# Side-chain substitutions in a nanobody against dynein light chain 2

The target is cytoplasmic dynein light chain 2.

Target sequence: MSDRKAVIKNADMSEDMQQDAVDCATQAMEKYNIEKDIAAYIKKEFDKKYNPTWHCIVGRNFGSYVTHETKHFIYFYLGQVAILLFKSG

Starting nanobody, with each chain numbered sequentially: DVQLVESGGGLVQPGGSLRLSCVASGFTIRKYFMGWVRQAPGKGLEWVSYILTGGFLLYADSVEGRFAISRDNAKNTLYLQMNRLKPEDTAVYYCAKEYSDDVLLLGSPDGIAGQGTQVTVSS

Predicted structure:
Amino acid sequence: MSDRKAVIKNADMSEDMQQDAVDCATQAMEKYNIEKDIAAYIKKEFDKKYNPTWHCIVGRNFGSYVTHETKHFIYFYLGQVAILLFKSG
Amino acid sequence: DVQLVESGGGLVQPGGSLRLSCVASGFTIRKYFMGWVRQAPGKGLEWVSYILTGGFLLYADSVEGRFAISRDNAKNTLYLQMNRLKPEDTAVYYCAKEYSDDVLLLGSPDGIAGQGTQVTVSS
Repeated sequence: MSDRKAVIKNADMSEDMQQDAVDCATQAMEKYNIEKDIAAYIKKEFDKKYNPTWHCIVGRNFGSYVTHETKHFIYFYLGQVAILLFKSG
Repeated sequence: DVQLVESGGGLVQPGGSLRLSCVASGFTIRKYFMGWVRQAPGKGLEWVSYILTGGFLLYADSVEGRFAISRDNAKNTLYLQMNRLKPEDTAVYYCAKEYSDDVLLLGSPDGIAGQGTQVTVSS
């Protein structure tokens, strides 16, 4: 069984979009092991479903973030991996 | 040509402050993810902070609450305000330009183009 747990740290998007982001990240991590490929998969799926242009940052050891703009975004953990997904445009 | 010129490093005592600057030429920093990475003696690159398009700021665990990244788009300059410096902050600090269409890989050497600026924290 997967031990990955989703923890949403902050979001400015509908609950349905938040669930899509988590589901999409789960699928990406089942398919890819490399953070670059995981992020590319998530960005691509959101561009298709919710229109361009989405950016996805994936990594470990994120300390914090501060935003100056409150546009469509979600910041969440899936297991030990931090994911920031946001739309610019 | 893309150029990044880092400055502002120096020798400071623990608890001190420095402000690093990175003047960019050949591109407009507002259009790119920009960041700071550092390399301590005998170690690999460690990401420190990034400022993303859309205004998101990222900090590594080790500097959270002590460092503040900012930029001045009119001067095409990236800044890192470093407060409450510790000996473990001793490193060469590099400014990095990242292209953000797909993935930002934190700490990637591909965005480094300058010589860096030395920060030494020693009592």

Nothing here is measured: every structure and every effect on binding is a model's prediction.

## 1. Y59N

Is the binder with Y59N predicted to be weaker or stronger?

Weaker. Binder Tyr59 makes backbone hydrogen bonds with target Gly63 and Ser64, and with asparagine the model cannot place the binder reliably. Asparagine has the same backbone groups, so the ring may help hold them in position. The starting design remains the baseline, the best so far.

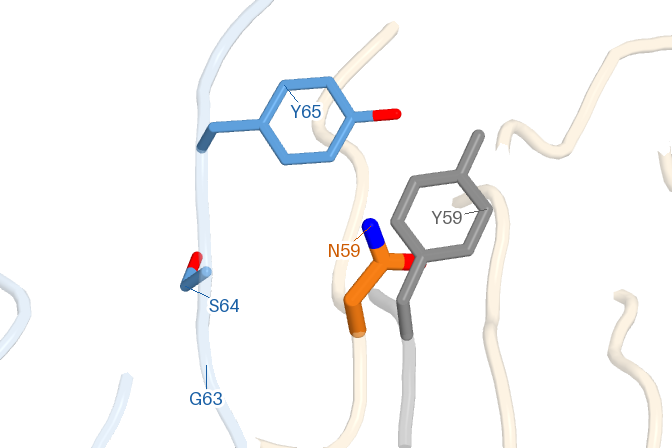
Y59N near target Gly63, Ser64 and Tyr65, with the old side chain gray, the new one orange and target residues blue. Only one of the repeated predictions is pictured each time, with dashes for its possible hydrogen bonds; the description keeps to bonds found in a majority of the models.

## 2. L57I and D101L

Would swapping the baseline for the design with L57I and D101L improve predicted binding?

No, it is a setback. Binder Leu57 bonds backbone to backbone with target Val66, while binder Asp101 only grazes target His55. With both changed, the binding arrangement becomes uncertain. This design cannot show which substitution is responsible, and neither is kept.

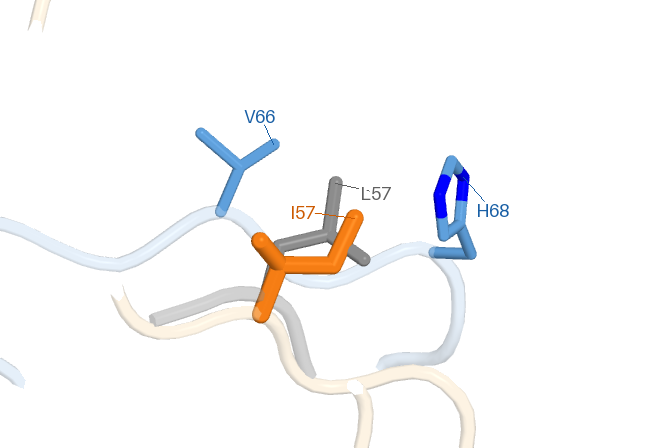
L57I, overlaid on the earlier design's pose, beside target Val66 and His68.

## 3. R30S and L105V

Is the design with R30S and L105V expected to bind worse?

No, better. Binder position 30 has no lasting target contact before or after. Binder Leu105 has none either, but Val105 rests against Glu35 and Lys36 on the target helix. Binder Asp102 also gains a hydrogen bond to target His55, and binder Val103 reaches target Lys43. The shorter valine plausibly seats the loop better, although the pair does not isolate its effect. Both substitutions enter the baseline.

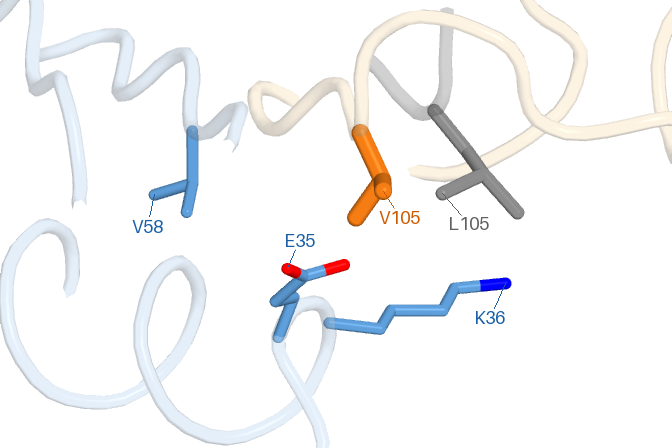
L105V with target Glu35, Lys36 and Val58.

## 4. V103L

Relative to the baseline, is the V103L design modelled as a tighter or a looser binder?

Much looser. Binder Val103 lies against Ala39 and Lys43 of the target helix, whereas the leucine design has no dependable placement. Valine branches right next to the backbone and leucine one carbon farther out, so shape may matter more here than hydrophobicity. Val103 stays.

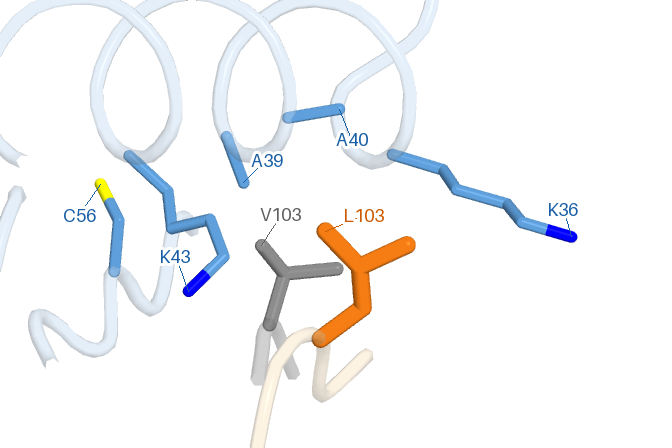
V103L among target Lys36, Ala39, Ala40 and Lys43.

## 5. G111F

Does G111F sacrifice predicted binding strength?

No, strength improves. Neither glycine nor phenylalanine at binder position 111 touches the target steadily, so direct contact does not explain the gain. Elsewhere, binder Asp61 meets target Asn61, and binder Asp101 gains a backbone hydrogen bond to target His55. Binder Asp102 and Val103 lose their respective contacts with target His55 and Lys43. Replacing a flexible glycine may reshape or steady the loop. G111F joins the baseline.

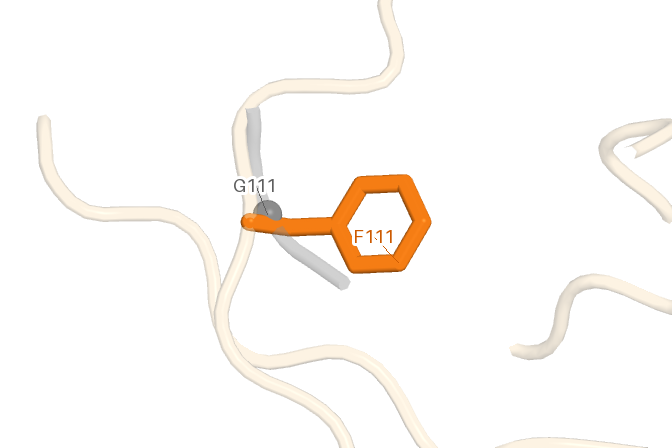
G111F, with no target residue close enough to draw.

## 6. F56N and Y59A

Does the binder with F56N and Y59A come out weaker or stronger in the prediction?

Far weaker. Binder Phe56 nestles among target Val66, Thr70, Phe73, Leu84 and Phe86. Binder Tyr59 leans on target Tyr65 and shares a backbone hydrogen bond with target Gly63. Without the two rings, no convincing complex emerges. Lost nonpolar packing is a likely cause, but the cost cannot be divided between the substitutions. Both are dropped.

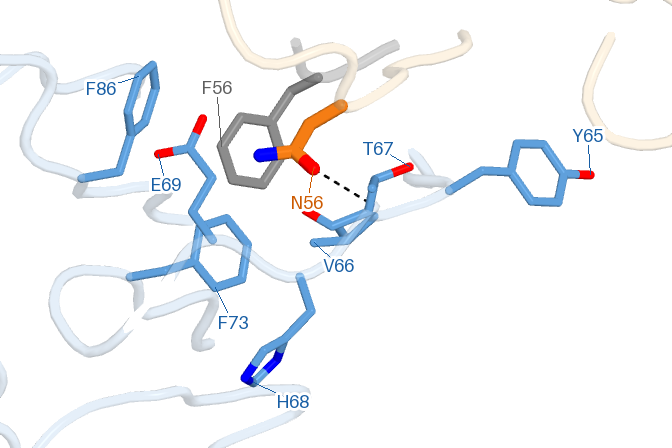
F56N with target residues including Val66, Phe73 and Phe86.

## 7. V105L and F111L

Would trading the baseline for the design with V105L and F111L improve modelled binding?

No, it is a large setback. In the baseline, binder Val105 contacts target Glu35 and Lys36, while binder Phe111 has no consistent target partner. The new design cannot be positioned with confidence. Both positions changed in earlier improvements, so either could account for the loss. The baseline stands.

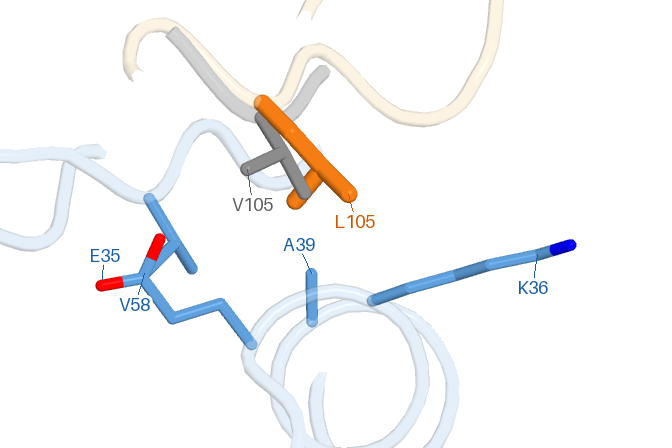
V105L near target Glu35, Lys36, Ala39 and Val58.

## 8. T53I

Is the T53I design predicted to bind worse?

No, about equally. Binder Thr53 just brushes target Phe86, and isoleucine only skims target His55, Phe86 and Ser88. Binder Phe33 and Asp61 lose contact with target Phe86 and Asn61, respectively. Added nonpolar surface generally pays when it is buried, and these glancing contacts probably bury little. Thr53 is retained.

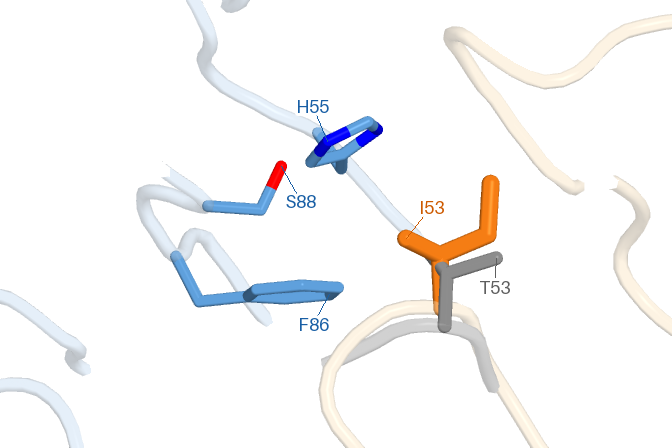
T53I beside target His55, Phe86 and Ser88.

## 9. V103Y

Is the V103Y design expected to bind more tightly or more loosely than the baseline?

More loosely. Binder Val103 touches target Ala39, while tyrosine spreads across target Lys36, Ala39 and Ala40. Touching more residues need not mean fitting better. Since leucine also loses ground, this spot on the helix seems to prefer compact valine, which stays. Size alone is an incomplete explanation, because leucine is smaller than tyrosine yet costs more, albeit on an earlier baseline.

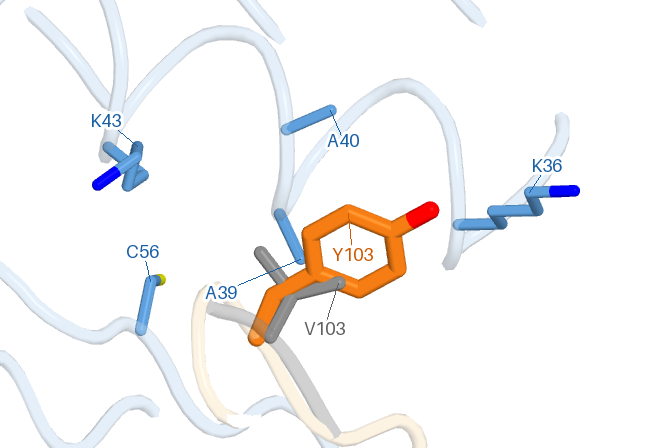
V103Y with target Lys36, Ala39 and Ala40.

## 10. L57I

Does L57I alone sacrifice computed binding strength?

No, strength is about preserved. The backbone hydrogen bond of binder residue 57 shifts from target Tyr65 to Val66, and its contact with target Thr67 disappears. Binder Tyr59 gains a backbone bond with target Ser64, while binder Asp61 leaves target Asn61. Backbone pairing apparently tolerates either isomer. This points toward D101L, or the combination, as the trouble in design 2, although the baseline has since changed. Leu57 stays.

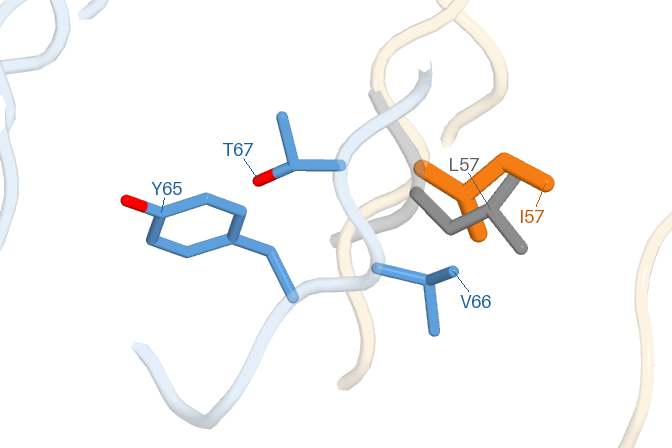
L57I alongside target Tyr65, Val66 and Thr67.

## 11. L58N

Should we expect a weaker or a stronger binder with L58N?

A far weaker one, the model predicts. Binder Leu58 sits against target Phe62 and Ser64, and with asparagine no reliable bound arrangement is found. The two side chains have similar branching, which suggests that polarity is the problem: an amide is costly to take out of water and press against a phenyl ring. Leu58 is kept.

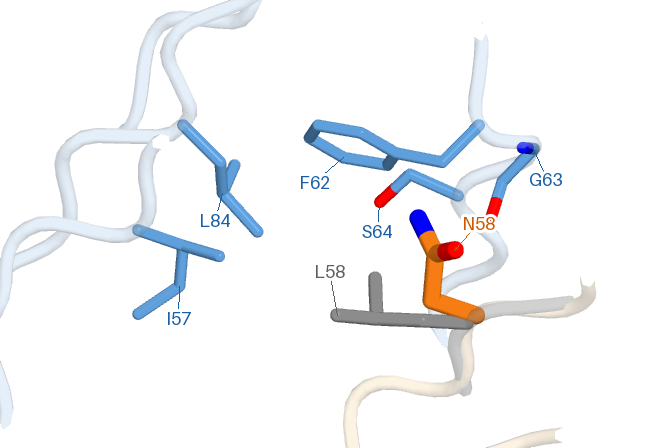
L58N, overlaid on the earlier design's pose, near target Ile57, Phe62 and Ser64.

## 12. F56T

Would replacing the baseline with the F56T design improve predicted binding?

No, it is a setback. Binder Phe56 reaches a hydrophobic patch that includes target Phe73, Leu84 and Phe86. Threonine makes only faint contact with target Val66, Thr67, His68, Thr70 and Leu84, and seems too short and polar to replace the ring. Binder Val103 regains target Lys43 without making up the loss. Phe56 therefore matters on its own, and it stays.

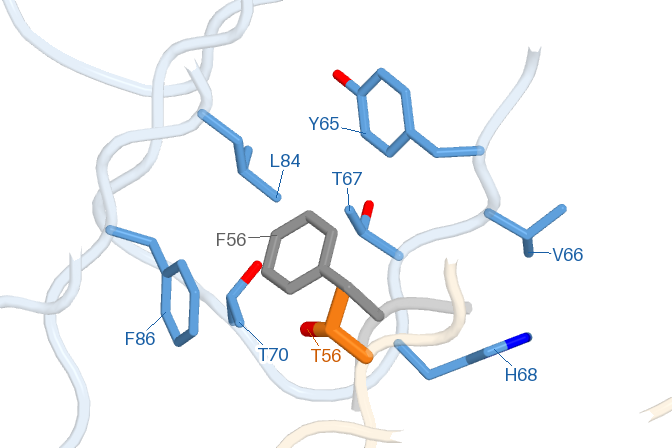
F56T among target Val66, Thr70, Leu84 and Phe86.

## 13. G55W

Does the model expect the G55W design to bind worse?

No, about equally. Binder Gly55 makes a backbone hydrogen bond to target Thr67, whereas tryptophan lies against target Glu69. Binder Leu58, Asp61 and Leu106 lose their respective contacts with target Phe62, Asn61 and Gly59. There is evidently room for the ring, but its gains and losses appear to cancel. Gly55 remains.

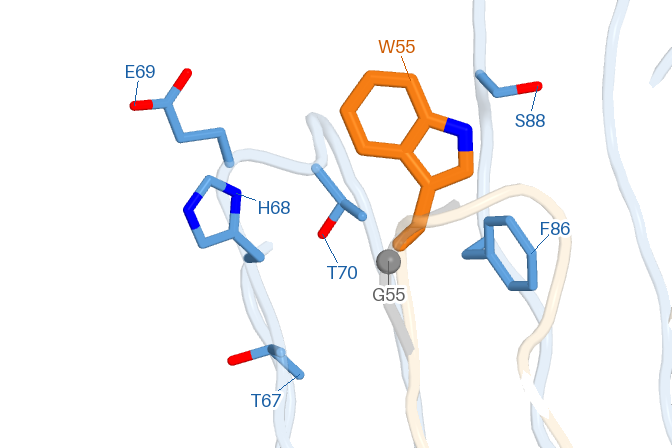
G55W near target Thr67, His68 and Glu69.

## 14. V105L

Against the baseline, is the design with only V105L a tighter or a looser binder in the model?

Much looser. Binder Val105 fits against target Glu35 and Lys36. Leucine keeps the first contact but exchanges the second for target Val58. Even charged residues have nonpolar stems, and valine may match those on this helix better. This isolated reversal supports a role for Val105 in the gain of design 3, and it could by itself explain design 7. Val105 is kept.

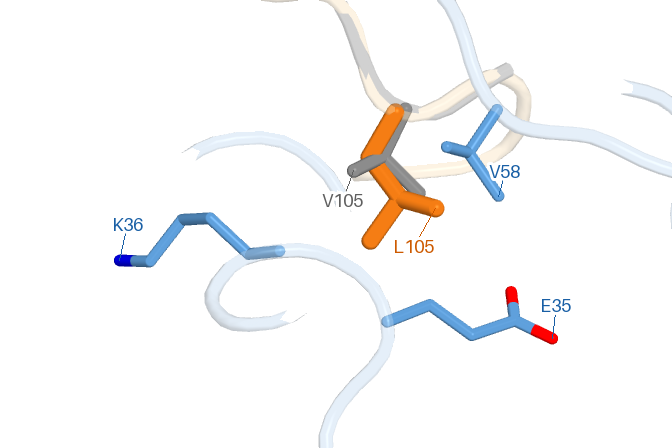
V105L beside target Glu35, Lys36 and Val58.

## 15. D101V

Does D101V give up predicted binding strength?

No, strength improves. Binder residue 101 keeps its backbone hydrogen bond to target His55, and binder Phe33 loses contact with target Phe86, so the contacts do not explain the gain. Valine may favor an extended backbone that suits the loop. Charge removal alone is a less convincing reason, since D101L also removes it in the unsuccessful pair of design 2. D101V enters the baseline.

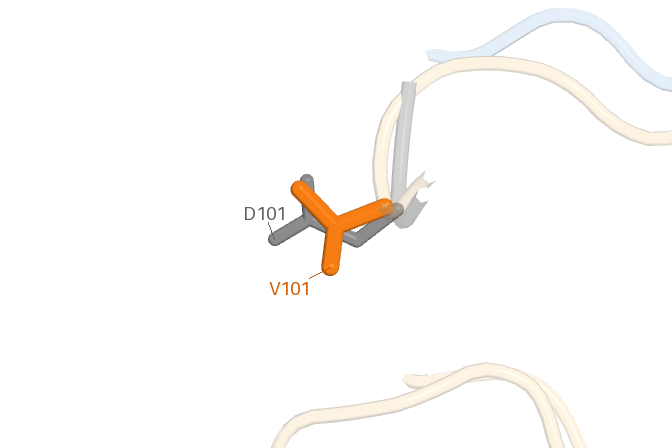
D101V, with no target residue near enough to be shown.

## 16. V105L

With binder Val101 now in place, is the V105L design predicted to be weaker or stronger?

Far weaker. Binder Val105 still rests on target Glu35 and Lys36, and with leucine the model no longer settles on a complex. The preference for valine thus survives the nearby change, as expected if it reflects local fit. The baseline is unchanged.

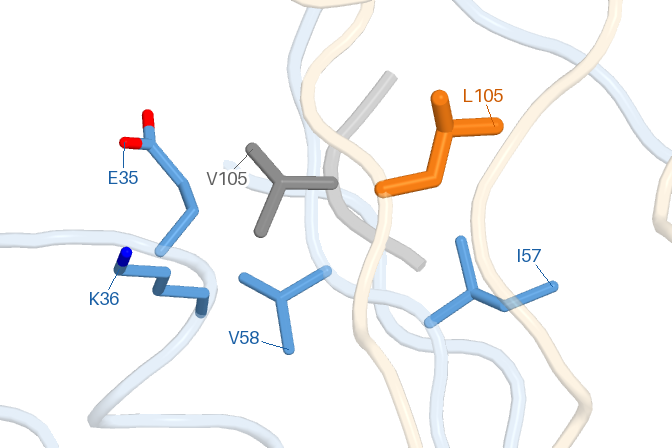
V105L with target Glu35, Lys36, Ile57 and Val58.

## 17. D110Y

Would exchanging the baseline for the D110Y design improve computed binding?

No, it is a large setback. Binder Asp110 forms a salt bridge with target Lys36, and the tyrosine design has no trustworthy placement. A neutral ring cannot supply that charge pairing, which probably explains the loss, though its bulk may contribute. Asp110 stays.

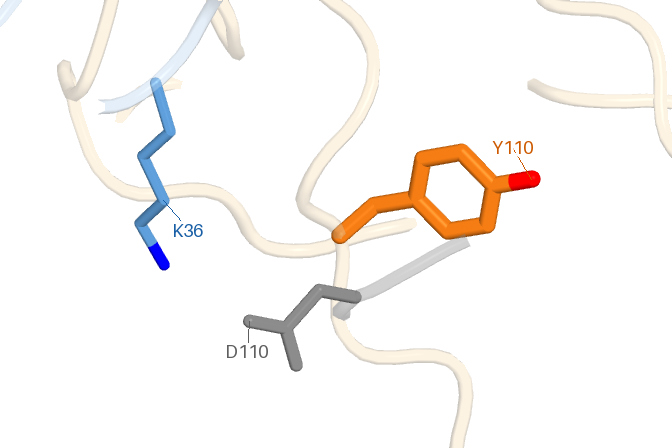
D110Y, overlaid on the earlier design's pose, with target Lys36.

## 18. L58F

Is the L58F design expected to bind the target worse?

Yes, far worse. Binder Leu58 contacts target Phe62 and Ser64, while phenylalanine leaves the binding geometry unresolved. The ring is hydrophobic but may be too broad and rigid for the space. Together with L58N, this suggests that the site selects for both shape and nonpolar character. Leu58 is retained.

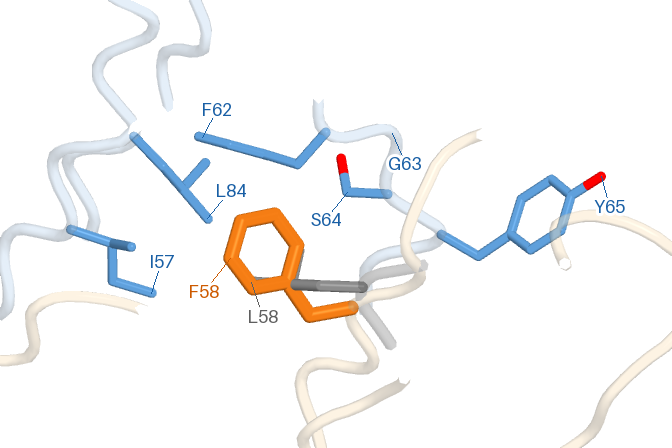
L58F among target Ile57, Phe62, Ser64 and Leu84.

## What the target wants from a binder

The best overall is design 15, which carries R30S, D101V, L105V and G111F. It is predicted to bind far better than the start, with a confidently modelled interface.

Final sequence: DVQLVESGGGLVQPGGSLRLSCVASGFTISKYFMGWVRQAPGKGLEWVSYILTGGFLLYADSVEGRFAISRDNAKNTLYLQMNRLKPEDTAVYYCAKEYSVDVLVLGSPDFIAGQGTQVTVSS

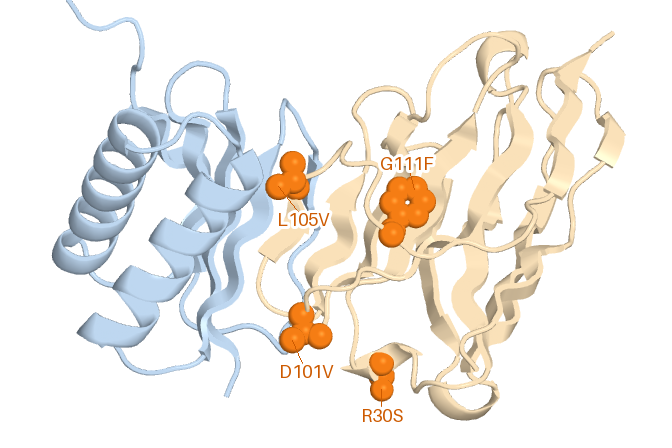
The whole final complex, with the target pale blue, the binder pale orange and side chains that differ from the start as orange spheres.

The predictions favor two binder segments that pair backbone to backbone with the target. In the first, binder Leu57 and Tyr59 bond to target Tyr65 and Gly63. This segment does best with phenylalanine at 56 for the target's Phe73, Leu84 and Phe86 patch, leucine at 58 against target Phe62, and tyrosine at 59.

In the second, binder Asp102, Leu104 and Leu106, none of them varied here, pair with the target strand at Cys56 and Val58. The model prefers compact valines at binder positions 101, 103 and 105, the last two facing the target helix. Binder Asp102 and Asp110 add salt bridges to target Lys43 and Lys36, respectively. Binder Phe111 appears to help indirectly, while the substitutions tried alone at 53, 55 and 57 make little difference.

In the binder, the predictions argue against small polar residues at 56, 58 or 59, a ring at 58, side chains larger than valine at 103 or 105, and trading the acid at 110 for a neutral ring.